The starting design was a nanobody (VHH) modelled against a YopX family protein from Brevibacillus.

Target: MREIKFRAWDKEDKYMLDWEMIKIDVEYSLNQLLEMNRFDIMQFTGLYDMYANEVYESDVVKGHYWNAKGRNRIIGVVQYRGNQIVIAGVKQYQGIFVPLDPLCKVIGNIHENPDLLGV

Starting design: QVQLQESGGGLVQPGGSLRLSCTASESISSLPVIGWYRQISGKERELVARIFTDDDETDYSDSVKGRFTITRDNTKNTVYLQMNSLKRGDTAVYYCNAFRFIDGRLRQIWGQGTQVTVSS

Predicted structure:
């Protein structure tokens, strides 16, 4: 069952507004947040990690994929590529894109945990 | 279709132990991952423990690490959850969960659940 919701990274105050905070915000509507340069808006993917945490765009995850070599691990950023929600590998996994697996674990996001990107 | 059957739930005092069993209707070696989730009343299901069947890699939630141990017995098609040092907060319905490849995609399989109650 897909739910449409967002979170917003406040680039000025350096904190994440979750969906509950966005819904009750008396200063800004979602439409205003989407139009402001101050916020990076990330959509809920409709998918959950191994702990039933909601997976958002720009989350950093530890994931898995299976190929002829067997089970492989990947760390990467959750993003759209075409019609799919994928893990875009970082660091030693750079250049690997695999579908987001339901066995993944959210370990952070690109805004709160930039160290996970290796830059 | 793969069927998962849990057993071993019940009432236990704080500090006590229980062992849950999950028996699969086919070889558990054919399931890439099998494990346990729980649902505490009023909350969503959360992972407790899982084991990957290719190399026995395990994952535990932080709330159970050091107290719970997942193991498997391929000859009995059974996965066990040994729960030690139980706390009142471990009261939940415990579900066996596995994933299976169907047409190249991972699909979840759930058991019916077994109640664990930690109470004096």
């Amino acid at each position: 069952m897909r739910e449409i919701k967002f979170r917003a990274w406040d680039k000025e105050d350096k904190y994440m507004l979750d969906w509950e905070m966005i819904k009750i915000d008396v200063e800004y509507s979602l439409n205003q947040l989407l139009e402001m340069n101050r916020f990076d808006i990330m959509q809920f993917t409709g998918l959950y990690d191994m702990y039933a945490n909601e997976v958002y765009e720009s989350d950093v995850v530890k994931g898995h994929y299976w190929n002829a070599k067997g089970r492989n691990r990947i760390i990467g950023v959750v993003q759209y590529r075409g019609n799919q929600i994928v893990i875009a590998g970082v660091k030693q996994y750079q250049g690997i894109f695999v579908p987001l697996d339901p066995l993944c674990k959210v370990i952070g996001n690109i805004h709160e945990n930039p160290d996970l990107l290796g830059v | 279709q793969v069927q998962l059957q849990e057993s071993g739930g019940g009432l236990v005092q704080p500090g006590g132990s229980l062992r849950l069993s999950c028996t699969a209707s086919e070889s558990i070696s054919s399931l890439p991952v099998i494990g346990w989730y729980r649902q505490i009343s009023g909350k969503e299901r959360e992972l407790v423990a899982r084991i990957f069947t290719d190399d026995d890699e395990t994952d535990y939630s932080d709330s159970v690490k050091g107290r719970f141990t997942i193991t498997r017995d391929n000859t009995k098609n059974t996965v066990y959850l040994q729960m030690n040092s139980l706390k009142r907060g471990d009261t939940a319905v415990y579900y066996c969960n596995a994933f299976r490849f169907i047409d190249g995609r991972l699909r979840q399989i759930w058991g019916q659940g077994t109640q664990v109650t930690v109470s004096s």

All structures and binding effects were predicted by computation, not measured. Numbering is sequential along each chain and follows no antibody scheme.

The binder's CDR1 and CDR3 covered a hydrophobic patch formed by target Trp66, Pro102 and Leu103. In CDR2, Asp54, Asp55 and Glu57 formed salt bridges with target Arg71, against which binder Phe52 also rested. From the framework, Leu47 touched target Met50 and Tyr51, and Tyr37 hydrogen-bonded to the Met50 backbone. Each variant was made from the current lead, initially this design.

## Variant 1: p.Phe101Ile

In CDR3, p.Phe101Ile replaced a ring lying against target Trp66. The modelled interface was essentially unchanged, and the substitution was not kept. Isoleucine still reached Trp66, suggesting that this contact did not require an aromatic residue, and binder Asp55 gained a salt bridge to target Arg73.

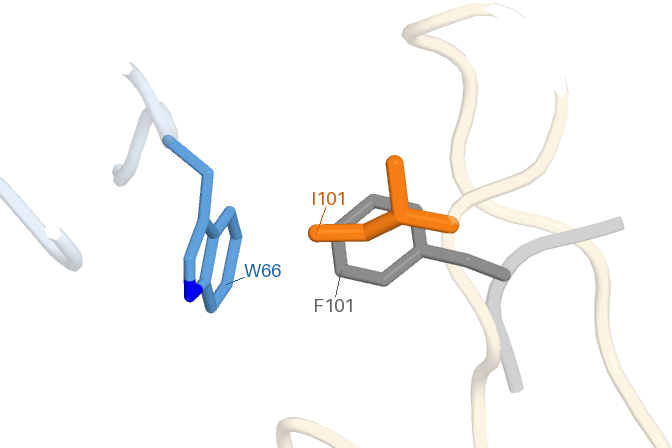
The p.Phe101Ile site beside target Trp66, with the old side chain gray, the new one orange and target residues blue. The close-ups each come from a single predicted structure, whose polar contacts are dashed; the text goes by what most predictions agree on, which may be fewer bonds.

## Variant 2: p.Phe99Tyr and p.Leu106Tyr

Both substitutions affected CDR3 residues touching target Pro102 and Leu103, with Leu106 also meeting target Trp66. The pair was computed to be unfavorable and was dropped. No reliable pose emerged. Hydroxyl groups may have suited this nonpolar patch poorly, but neither tyrosine could be blamed individually.

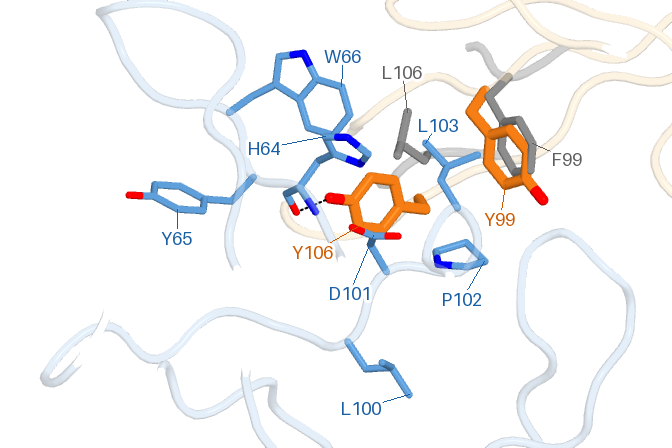
Substitutions p.Phe99Tyr and p.Leu106Tyr among target residues including Trp66, Pro102 and Leu103.

## Variant 3: p.Asp59Leu

Binder Asp59, in CDR2 against target Met50, became a nonpolar leucine. The computed effect was neutral, leaving the current lead in place. Leucine kept the Met50 contact, and binder Val33 reached target Trp66. Losses may have offset this: binder Leu47 left target Tyr51, and binder Arg50 lost its hydrogen bond to the target Leu103 backbone.

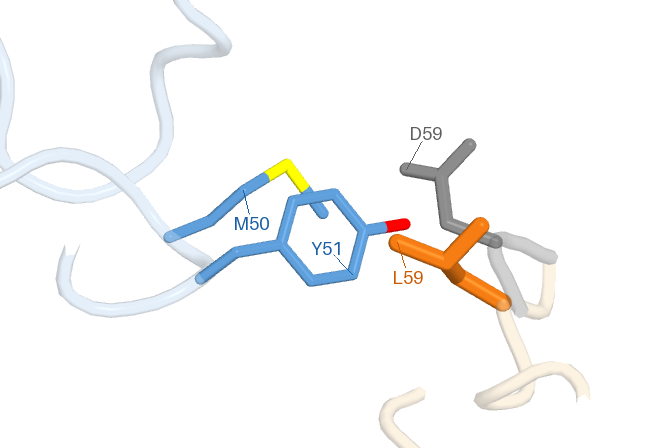
Substitution p.Asp59Leu beside target Met50 and Tyr51.

## Variant 4: p.Asp59Arg

The same aspartate beside target Met50 was exchanged for a long, positive arginine. The modelled interface deteriorated sharply, and the variant was discarded. Its placement was uncertain, although crowding or repulsion from binder Arg50, which also touched Met50, was a plausible cause.

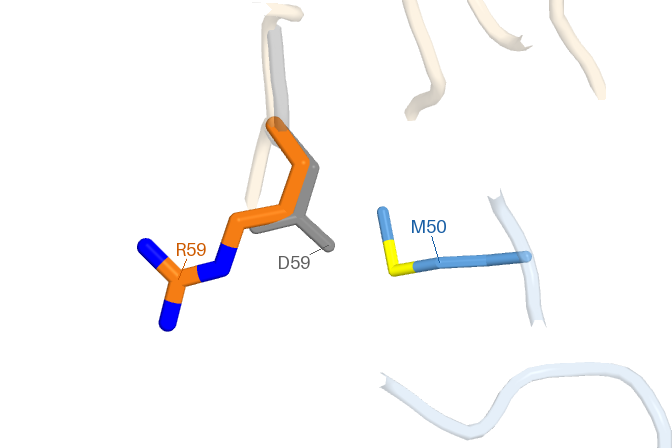
Substitution p.Asp59Arg laid onto the earlier design's pose, beside target Met50.

## Variant 5: p.Phe99Asp and p.Leu106Ile

This pair put an acid at binder position 99, over target Pro102 and Leu103, and altered the branching at 106, which touched those residues and target Trp66. It was computed to be strongly unfavorable and was not retained. No dependable pose was obtained. Burying a charge was probably costly, though the isoleucine could also have contributed.

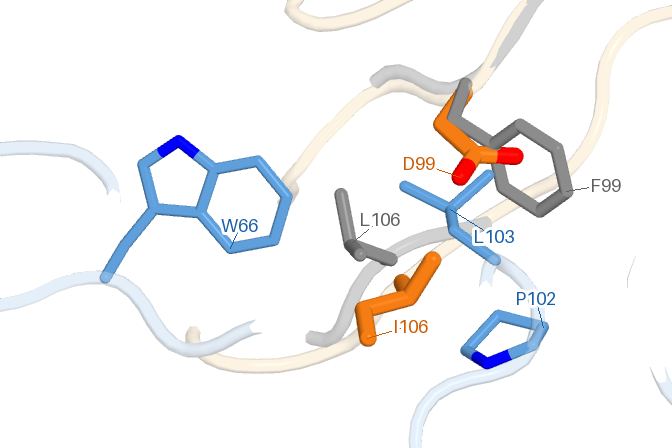
Substitutions p.Phe99Asp and p.Leu106Ile laid onto the earlier design's pose, with target Trp66, Pro102 and Leu103.

## Variant 6: p.Asp55Glu

Binder Asp55, salt-bridged to target Arg71, was lengthened by a methylene group. The modelled interface deteriorated, so aspartate stayed. The new contacts could not be assigned with confidence. Because charge was conserved, the result suggested that side-chain reach or loop geometry mattered here.

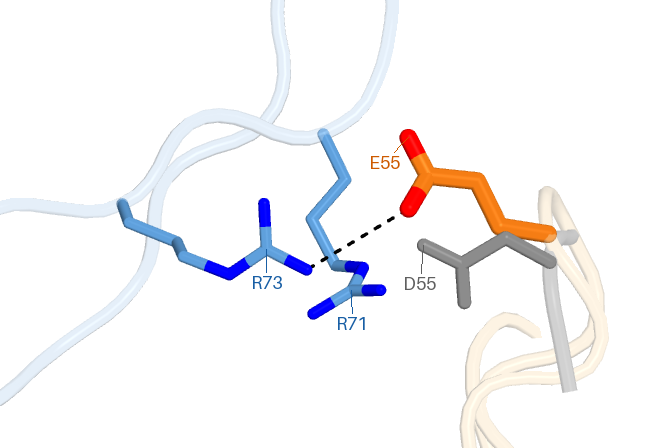
Substitution p.Asp55Glu near target Arg71 and Arg73.

## Variant 7: p.Phe52Leu

In CDR2, p.Phe52Leu removed the ring resting on target His64 and Arg71. This was computed to be unfavorable and was set aside. The complex could not be modelled reliably, but a smaller, branched side chain may have lacked the flat face that histidine and arginine often stack against.

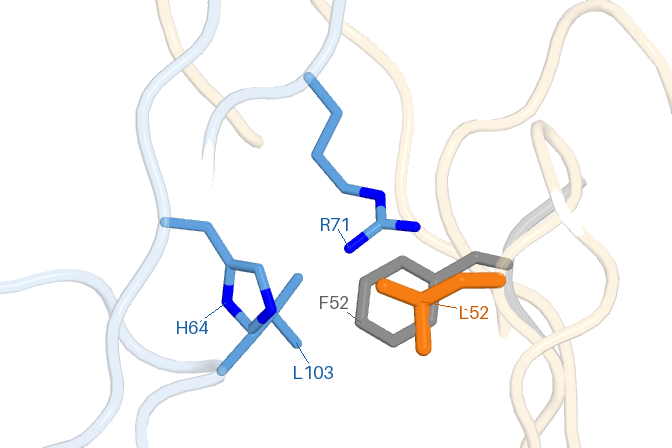
Substitution p.Phe52Leu with target His64, Arg71 and Leu103.

## Variant 8: p.Phe52His

Histidine offered a smaller, polar ring in place of binder Phe52 against target His64 and Arg71. A large deterioration of the modelled interface followed, and phenylalanine was retained. No trustworthy pose was found. Together with the leucine result, this suggested a need for both aromatic shape and hydrophobicity.

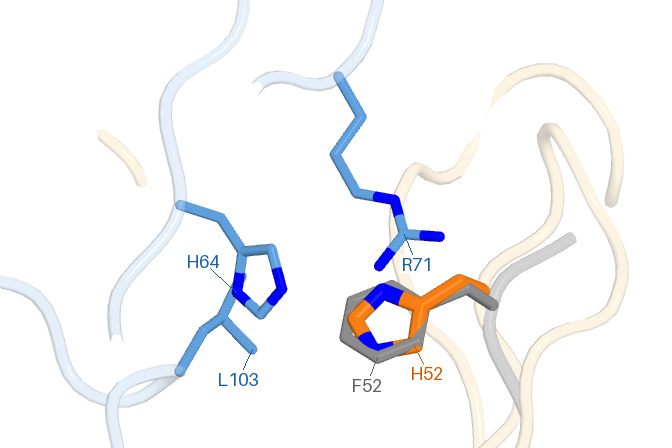
Substitution p.Phe52His with target His64, Arg71 and Leu103.

## Variant 9: p.Leu106Trp

Binder Leu106, which touched target Trp66, Pro102 and Leu103, was enlarged to tryptophan. The modelled interface improved, and this variant became the current lead. Tryptophan kept those contacts and added target Asp101, while binder Phe101 lost contact with Trp66. The broad indole probably covered the patch more fully.

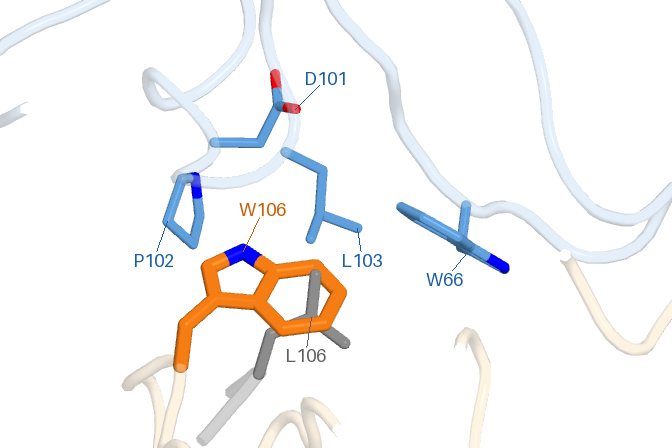
Substitution p.Leu106Trp with target Trp66, Asp101, Pro102 and Leu103.

## Variant 10: p.Asp54Tyr and p.Asp59Phe

Aromatic residues replaced binder Asp54, salt-bridged to target Arg71, and binder Asp59, beside target Met50. The combination was computed to be strongly unfavorable and was rejected. Its pose remained unresolved. Loss of the charge pair, excess bulk at position 59, or both could have been responsible.

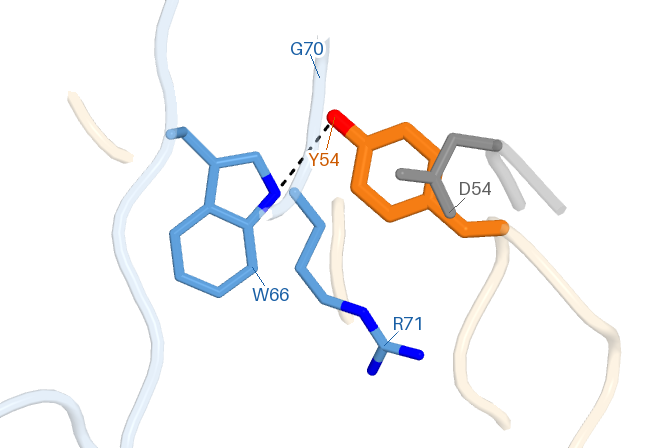
Substitution p.Asp54Tyr with target Trp66, Gly70 and Arg71.

## Variant 11: p.Arg50Ser

Binder Arg50 lay against target Met50 and Leu103 and hydrogen-bonded to the latter's backbone. Shortening it to serine made no appreciable computed difference, and the current lead stood. Serine only grazed Met50, but binder Phe52 gained contact with Leu103, perhaps compensating.

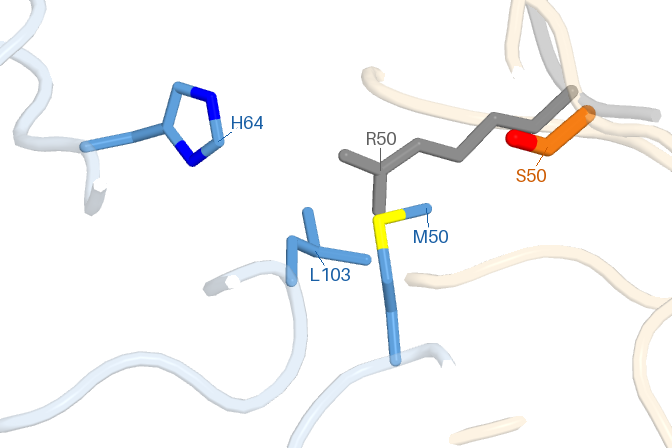
Substitution p.Arg50Ser with target Met50, His64 and Leu103.

## Variant 12: p.Val33Ser and p.Phe99Ile

Serine replaced CDR1 Val33, which touched target Leu103, and isoleucine replaced CDR3 Phe99, which touched target Pro102 and Leu103. Computed to be favorable, the pair joined Trp106 in the current lead. Ile99 preserved its predecessor's contacts, whereas Ser33 scarcely reached Leu103.

Binder Phe52 and Phe101 picked up target Leu103 and Pro99, respectively, and the hydrogen bond from binder Tyr37 to target Met50, seen at the start, reappeared. Binder Arg50 lost its Met50 contact and its hydrogen bond to Leu103, and Trp106 left Leu103. The smaller side chains may have let the surfaces resettle, but neither could be credited alone.

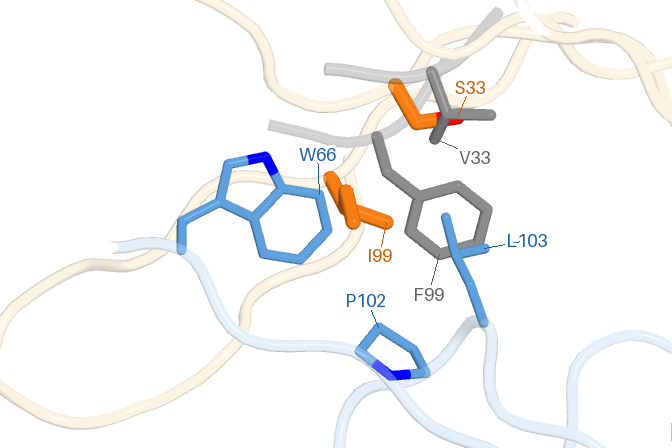
Substitutions p.Val33Ser and p.Phe99Ile with target Trp66, Pro102 and Leu103.

## Variant 13: p.Trp106Leu

Binder Trp106, now spanning target Trp66, Pro99, Asp101 and Pro102, was returned to leucine. The modelled interface deteriorated markedly, so tryptophan remained. Leucine touched only Trp66, binder Phe101 moved from Pro99 to Trp66, and binder Gly104 lost a backbone hydrogen bond to target Gln84. The indole therefore appeared to position the surrounding loop as well as cover the patch.

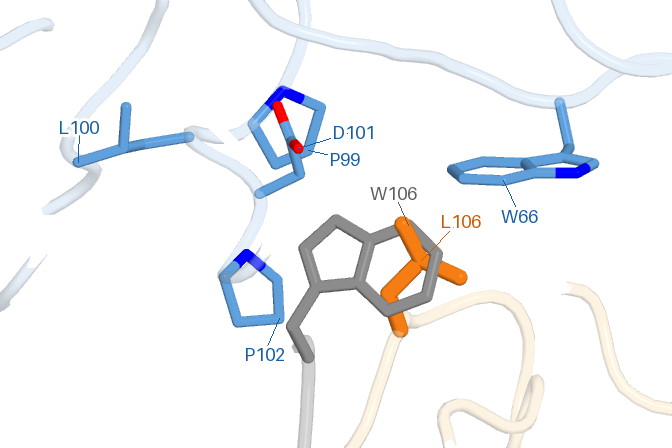
Substitution p.Trp106Leu with target Trp66 and Pro99 through Pro102.

## Variant 14: p.Glu57Pro

Proline took the place of CDR2 Glu57, which formed salt bridges with target Arg71 and Arg73. The substitution was computed to be unfavorable and was not adopted. Proline made only marginal contact with Arg71. A new hydrogen bond from binder Asp54 to the Arg71 backbone apparently did not make up for the lost charge pairing.

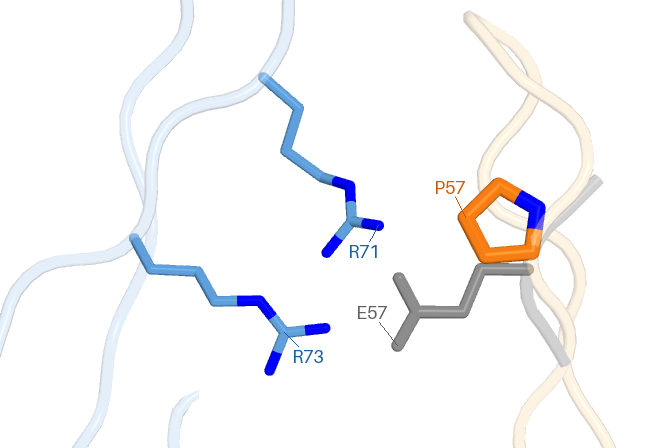
Substitution p.Glu57Pro near target Arg71 and Arg73.

## Variant 15: p.Ser33Pro

In CDR1, p.Ser33Pro altered a residue that merely brushed target Leu103. The modelled interface deteriorated severely, and serine was kept. No credible pose resulted. So slight a contact could hardly explain this, and proline may instead have distorted the backbone.

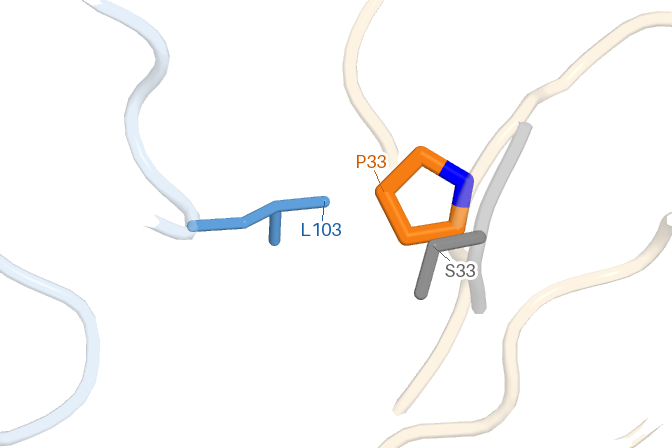
Substitution p.Ser33Pro beside target Leu103.

## Variant 16: p.Asp59Asn

Binder Asp59, still against target Met50, was converted to its neutral amide. The modelled interface improved, and the substitution entered the current lead. Asn59 stayed on Met50, binder Arg50 regained contact with that residue, and binder Ser33 settled against target Leu103. Removing the charge while keeping size and polarity probably suited this spot beside a nonpolar methionine.

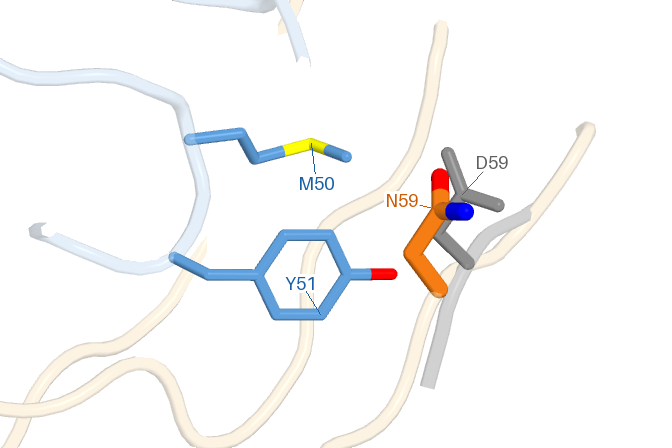
Substitution p.Asp59Asn beside target Met50 and Tyr51.

## Variant 17: p.Asp54Tyr

Here p.Asp54Tyr was made alone, replacing the CDR2 acid that lay against target Arg71 and formed a salt bridge with it. It was computed to be unfavorable and was not carried forward. Tyrosine touched target Gly70 and hydrogen-bonded to the target Lys69 backbone, while binder Ser33 lost its packing against target Leu103. The new contacts seemed a poor exchange for the salt bridge.

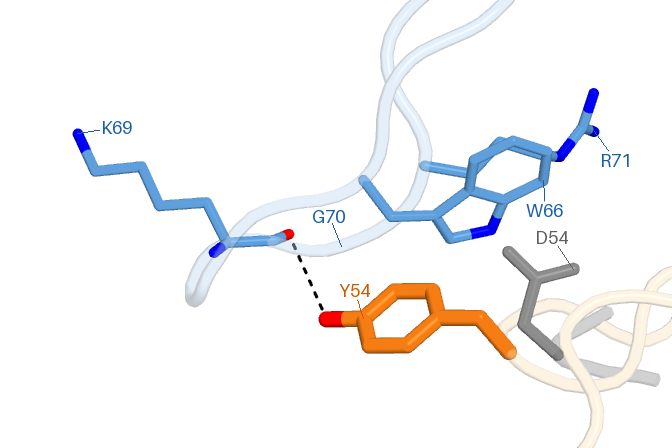
Substitution p.Asp54Tyr with target Trp66, Lys69, Gly70 and Arg71.

## Variant 18: p.Phe101Trp

Binder Phe101, resting on target Pro99, was enlarged to tryptophan. The modelled interface held roughly level, and the current lead was unchanged. The larger ring still touched only Pro99, and binder Gly104 lost its backbone hydrogen bond to target Gln84. Extra bulk appeared to offer little here.

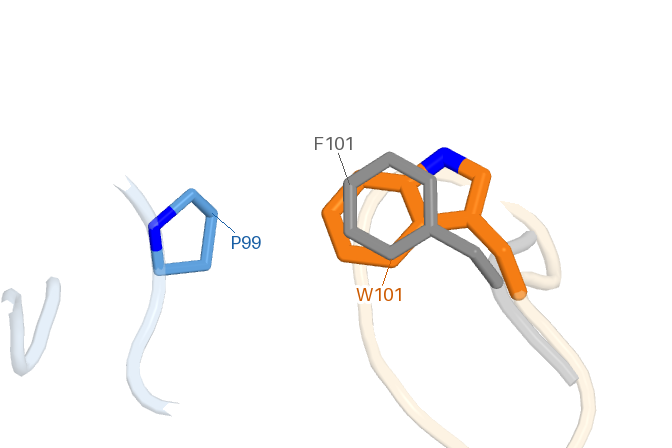
Substitution p.Phe101Trp beside target Pro99.

## The final design and what the target favored

The best design was variant 16, carrying p.Val33Ser, p.Asp59Asn, p.Phe99Ile and p.Leu106Trp. It was computed to be far more favorable than the start, although its interface was predicted with only moderate confidence.

Final design: QVQLQESGGGLVQPGGSLRLSCTASESISSLPSIGWYRQISGKERELVARIFTDDDETNYSDSVKGRFTITRDNTKNTVYLQMNSLKRGDTAVYYCNAIRFIDGRWRQIWGQGTQVTVSS

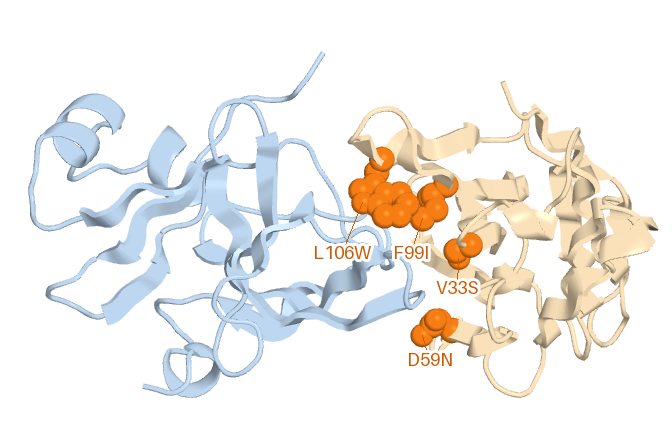
The whole final complex, with the target pale blue, the binder pale orange and side chains that differ from the start as orange spheres.

The predictions favored a binder that combined hydrophobic cover of target Trp66 and the Pro99 to Leu103 stretch with acidic residues around target Arg71. In CDR3, tryptophan at 106 had the clearest support, since introducing it helped and reverting it was very costly. Isoleucine at 99 and serine at CDR1 position 33 were favored as a pair, while position 101 tolerated hydrophobic residues of different sizes. In CDR2, the predictions preferred phenylalanine at 52, aspartates at 54 and 55, glutamate at 57, and a compact, neutral asparagine at 59 against target Met50. Binder Arg50 was replaceable by serine when tested.

The predictions disfavored removing or lengthening the tested acids facing Arg71, leucine or histidine at 52, arginine at 59, and proline at 33 or 57. Tyrosine or aspartate at 99, tyrosine or isoleucine at 106, and phenylalanine at 59 appeared only in unfavorable pairs, so the evidence against each was weaker.